Nanobody replacements against a Runella LytTR-type domain

The nanobody covered a surface of beta strands and adjoining loops on an HTH LytTR-type domain-containing protein from Runella sp., with its CDR3 loop paired against one strand. All structures and outcomes described here were computed, and none was measured in an experiment.

Target sequence: MIALTQPNLPAFTQLSLLGGHVRIDFCDIVFIEGQGNYTKFHTREGQRILTSKSLSFYRETLPAEFLRVHKSYFVNSLFIKALDKEVVLLTNEVSIPVSRRRRREIKLQTSLQKI

Starting nanobody: QVQLVESGGGLVQAGGSLRLSCAVSGRTSSDDSVGWFRQAPGKEREFVATIALLNDYTLYADSVKGRFTISRDTAKNMVFLQMNSLKIEDTALYYCAVSRELIYDAPPGPSVFDYWGQGTQVTVSS

Numbering is sequential along each chain, and residues belong to the nanobody unless marked as the target's. Each trial was compared with the parent sequence, the best design up to that point.

Trial 1, D31N+L54Y+Y104I, ranked worse. The variant could not be placed reliably on the target, so its contacts offered no explanation. In the parent sequence, Y104 had rested on a hydrophobic patch formed by target L18, V22 and I49.

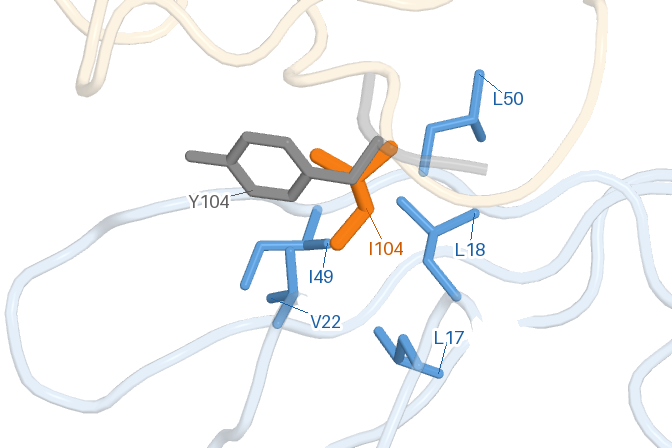
Y104I near target L18, V22 and I49, with the old side chain gray, the new one orange and target residues blue. Here and below, any dashes link polar atoms that lie close in one sampled model; some don't hold up in repeat predictions, and the text doesn't count them.

In trial 2, D31N+E101W+P108E increased predicted affinity and became the parent sequence. W101 gave up the glutamate's salt bridge to target K40 but spread across target K40, H42, R48, I49 and L50; a broad ring can cover the nonpolar stems of lysine and arginine. N31 traded packing on target Q47 for a hydrogen bond to the target G46 backbone. Where proline had only grazed target Y38, E108 hydrogen-bonded to it through the backbone and also bonded to target N37. Any of these could have contributed.

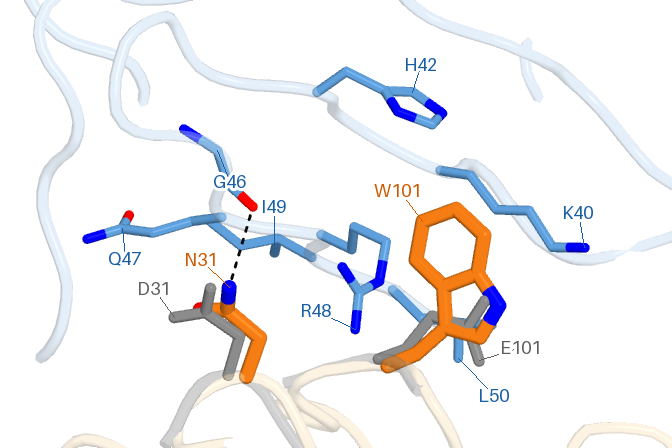
E101W and D31N beside target K40, H42 and G46 to L50.

Trial 3, Y57F+Y104F+E108N, left the ranking about the same and was not kept. F57 extended from target L18 to target H21 and V22, F104 retained the tyrosine's contacts, and N108 lost hold of target N37. Gains and losses may have cancelled.

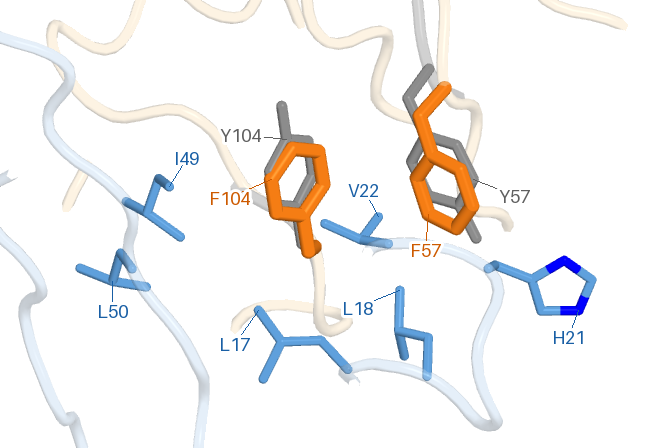
Y104F and Y57F near target L18, H21, V22 and I49.

Y104F alone, in trial 4, was predicted to weaken binding. The ring kept its hydrophobic partners and the backbone still paired with target L50, although L54 left target Q47. The hydroxyl appeared useful, for reasons the local contacts did not reveal.

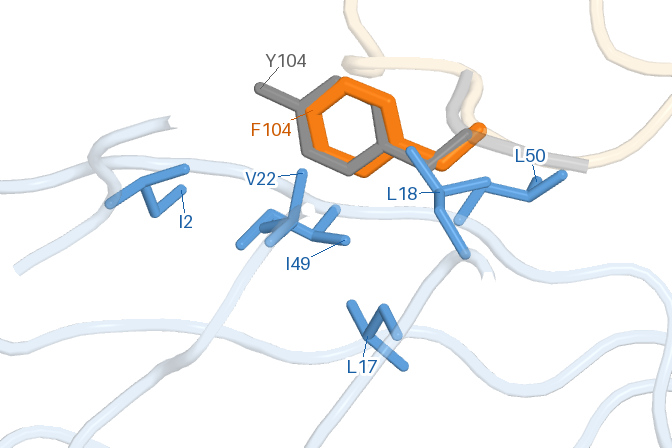
Y104F among target L17, L18, V22 and I49.

Trial 5, Y57F+L102I+I103V, ranked better and was carried forward. I102 kept the backbone pairing with target R48 and L50 and added packing on target R48, while positions 57 and 103 found no new partners. N31 gained contacts with target Q47 and R48, whereas D32 lost its salt bridge and L54 its packing. A closer fit along the strand may have outweighed those losses.

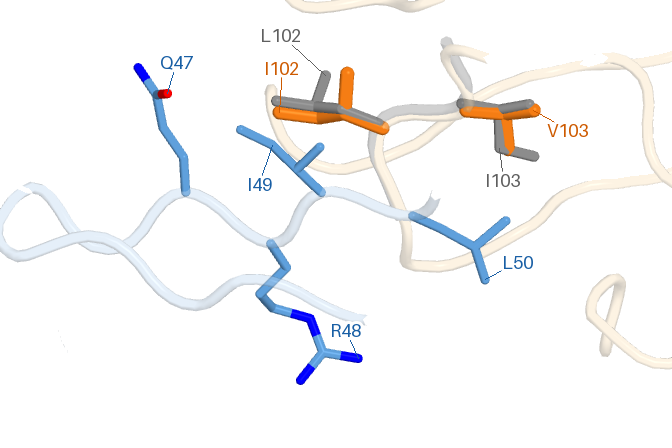
L102I and I103V along target Q47 to L50.

In trial 6, D32E+R100Q+I102L decreased predicted affinity. E32, like the aspartate, had no lasting partner, and Q100 preserved the backbone hydrogen bond to target R48. L102 no longer lay against that arginine, and N31 lost its recently gained contacts, which may account for the decline.

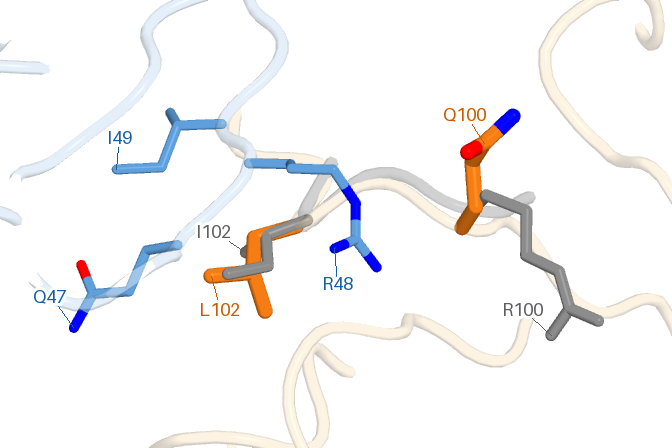
I102L and R100Q beside target Q47, R48 and I49.

The replacement V103P, in trial 7, was expected to hurt. Either residue only brushed target L50, but with proline N31 and I102 both withdrew from target Q47, and N31 lost its bond to the target R48 backbone. Proline's constrained backbone may have shifted the strand-paired segment.

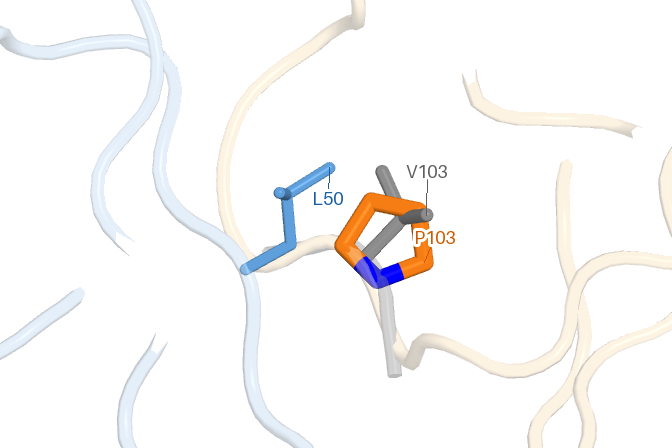
V103P next to target L50.

Trial 8, N31D+F57Y+E108P, ranked far worse. D31 and D32 formed salt bridges with target R48, but N31's hydrogen bonds to the target backbone disappeared. P108 lost the bonds to target N37 and Y38, and D105 its bond to the target S52 backbone, while Y57 stayed on target L18. The added charge pairing apparently could not make up for the lost hydrogen bonds.

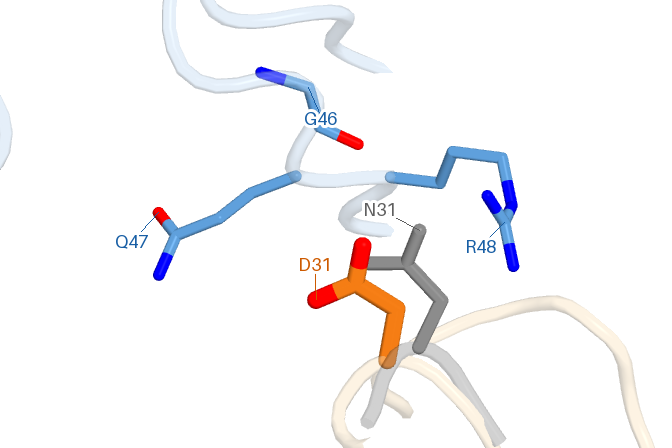
N31D beside target G46, Q47 and R48.

Predicted affinity decreased sharply with P107A+G109P+V112G in trial 9. V112 had sat against target Y38 and L50, packing that glycine has no side chain to supply. Positions 107 and 109 had made only glancing contact, but moving a proline could have reshaped the loop. In keeping with that, Y104 lost its backbone pairing with target L50.

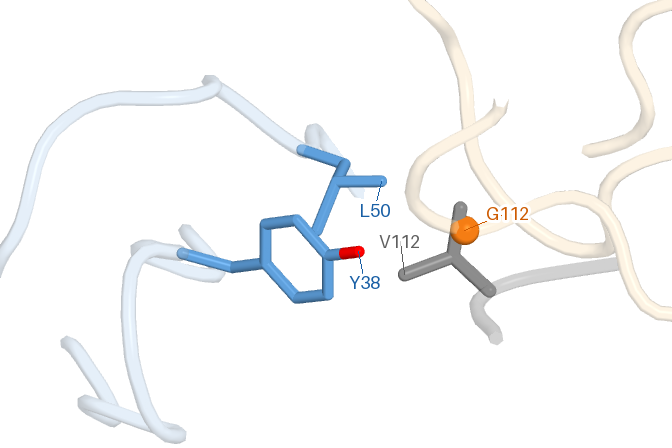
V112G near target Y38 and L50.

Trial 10, A52Q+R100Q+I102L, was predicted to strengthen binding and became the parent sequence. The contacts did not explain it: position 52 had no lasting partner before or after, Q100 kept the backbone bond, and L102 shed packing on target R48. Since trial 6 shared R100Q+I102L, the different outcomes pointed to A52Q helping, D32E hurting, or both.

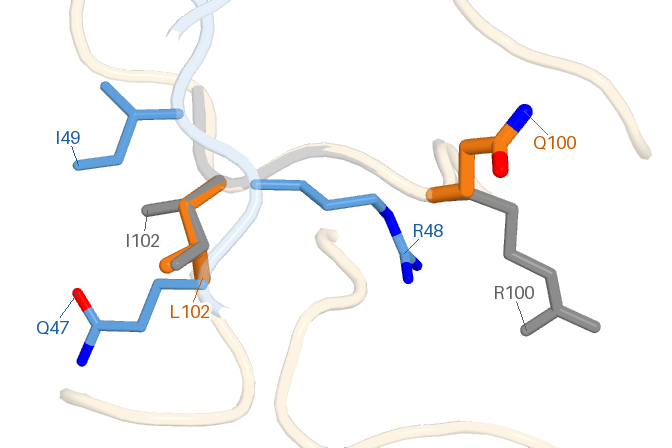
I102L and R100Q along target Q47, R48 and I49.

In trial 11, Q100E+E108P+G109L ranked far worse. E100 held the same backbone bond and L109 added packing on target Y38, but position 108 lost its bonds to target N37 and Y38, and A106 its bond to target S52. Proline has neither a backbone NH nor a polar side chain, making it a plausible contributor.

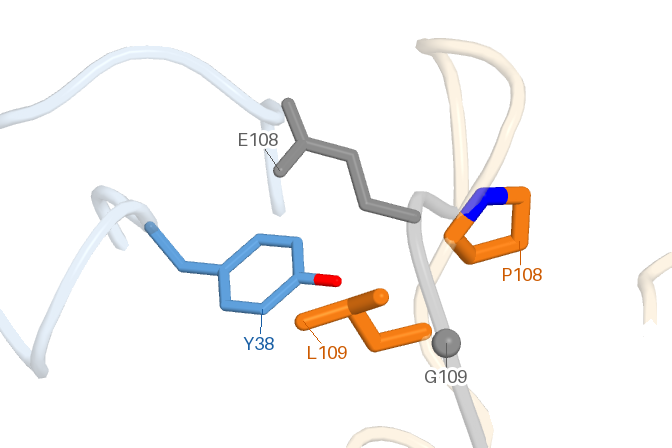
E108P and G109L near target Y38, with the old binder laid onto the new pose.

Trial 12, A106T, was expected to hurt. The backbone hydrogen bond to target S52 survived, so the contacts gave no reason. A branched side chain may have suited the loop's shape less well.

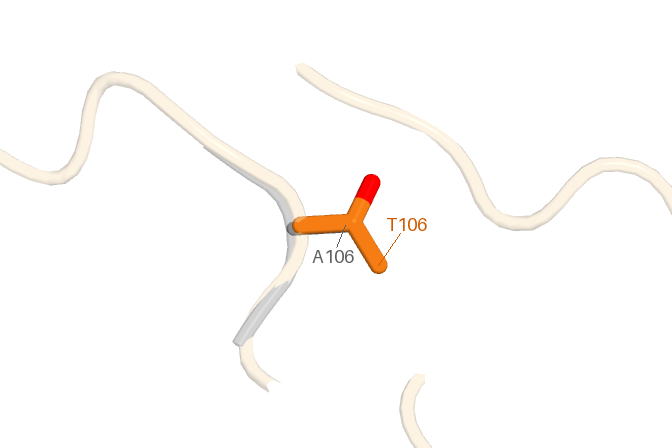
A106T, with no target residue close enough to be drawn.

F57Y+P107R+E108P decreased predicted affinity in trial 13. Position 57 remained on target L18, and position 107 still only skimmed the surface. P108 again lacked the glutamate's hydrogen bonds, and D105 lost contacts with target T51, S52 and K53, suggesting a disturbance that spread along CDR3.

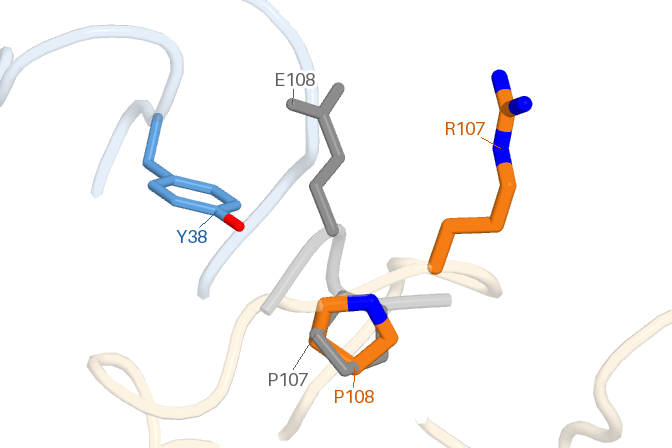
E108P and P107R near target Y38, with the old binder laid onto the new pose.

Trial 14, Y104R+A106G+V112I, ranked far worse. No dependable arrangement of the complex emerged. Y104 had covered target L17, L18, V22 and I49, where a charged arginine would probably be costly to bury, though its effect was not isolated.

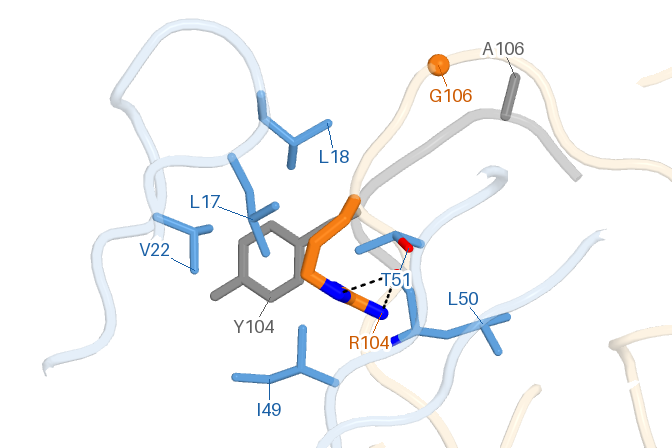
Y104R and A106G near target L17, L18, V22 and I49 to T51.

In trial 15, F57Y was predicted to strengthen binding and was carried forward. Phenylalanine had touched target L18, while tyrosine also reached target V22. A ring with a polar tip may suit the edge of this patch. The result suggested that the other replacements were behind the losses in trials 8 and 13.

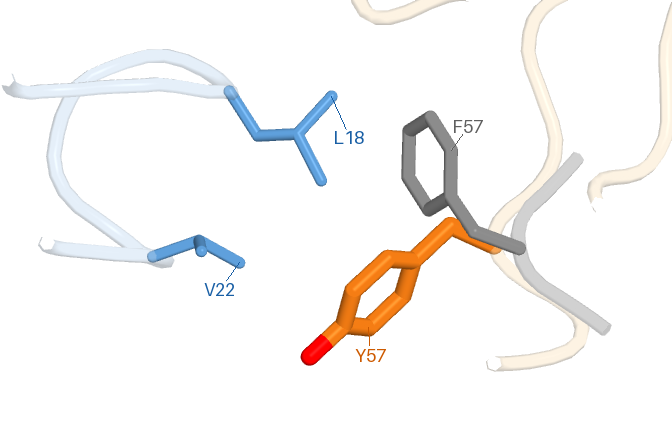
F57Y beside target L18 and V22.

P107R alone, in trial 16, was expected to hurt greatly. The proline had made only light contact with target Y38 and S52, yet the variant had no reliable placement. Proline may have held the loop in shape, or arginine may have been poorly tolerated there.

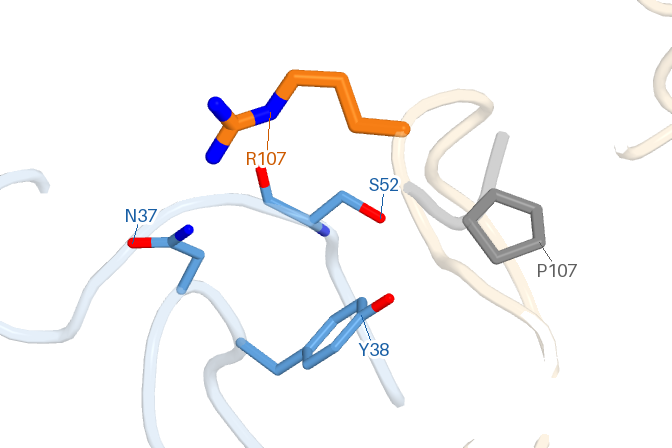
P107R near target N37, Y38 and S52, with the variant laid onto the earlier design's pose.

Trial 17, Y57S+L102Y+Y104L, brought a large decrease in predicted affinity. The small S57 no longer reached target L18 and V22, and Y102 kept its backbone pairing but lost packing on target Q47 and R48. N31 and L54 also lost contacts. L104 still covered the hydrophobic patch and added target T51, so the visible losses lay elsewhere.

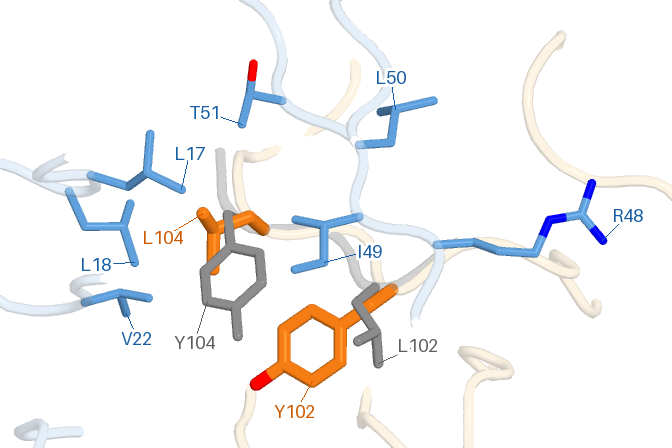
Y104L and L102Y near target L17, L18, V22 and R48 to T51.

In trial 18, Q100R+D105E+E108P ranked far worse. The longer E105 kept the salt bridge to target K53 but left target T51 and S52, bonding instead to the target L18 backbone. P108 again gave up the bonds to target N37 and Y38, while R100 retained its backbone bond. Either disrupted site could have contributed.

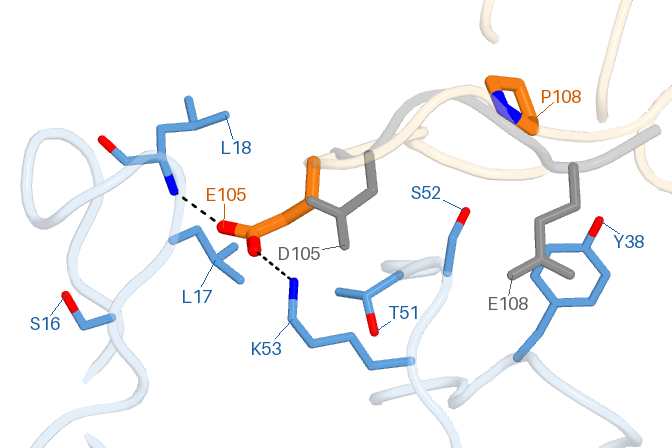
D105E and E108P near target L18, Y38, T51, S52 and K53.

The best design came from trial 15. It differed from the start by D31N+A52Q+R100Q+E101W+I103V+P108E, ranked far better than the start, and had a confidently predicted interface.

Final nanobody: QVQLVESGGGLVQAGGSLRLSCAVSGRTSSNDSVGWFRQAPGKEREFVATIQLLNDYTLYADSVKGRFTISRDTAKNMVFLQMNSLKIEDTALYYCAVSQWLVYDAPEGPSVFDYWGQGTQVTVSS

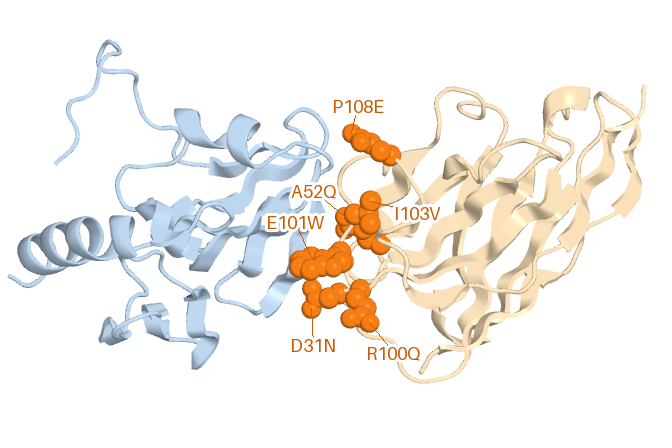
The whole final complex, with the target pale blue, the binder pale orange and side chains that differ from the start as orange spheres.

The predictions favored a CDR3 whose backbone paired with target R48 and L50 through positions 102 and 104, surrounded by hydrophobic packing. Tyrosine was preferred over phenylalanine at 104 and 57, beside target L18 and V22, each in a single replacement. Leucine or isoleucine at 102, a broad tryptophan at 101 and valine at 112 completed the packing. Around it, the favored designs made hydrogen bonds from N31 to the target backbone, from the short acidic D105 to target S52, and from E108 to target N37 and Y38, with D105 also pairing with target K53. Apart from the tyrosines, these preferences rested on combined replacements.

The predictions also favored keeping a small alanine at 106 and proline at 107, and avoiding proline at 103. Combinations that restored proline at 108, removed the ring at 104, or stripped down the side chain at 57 or 112 all ranked worse.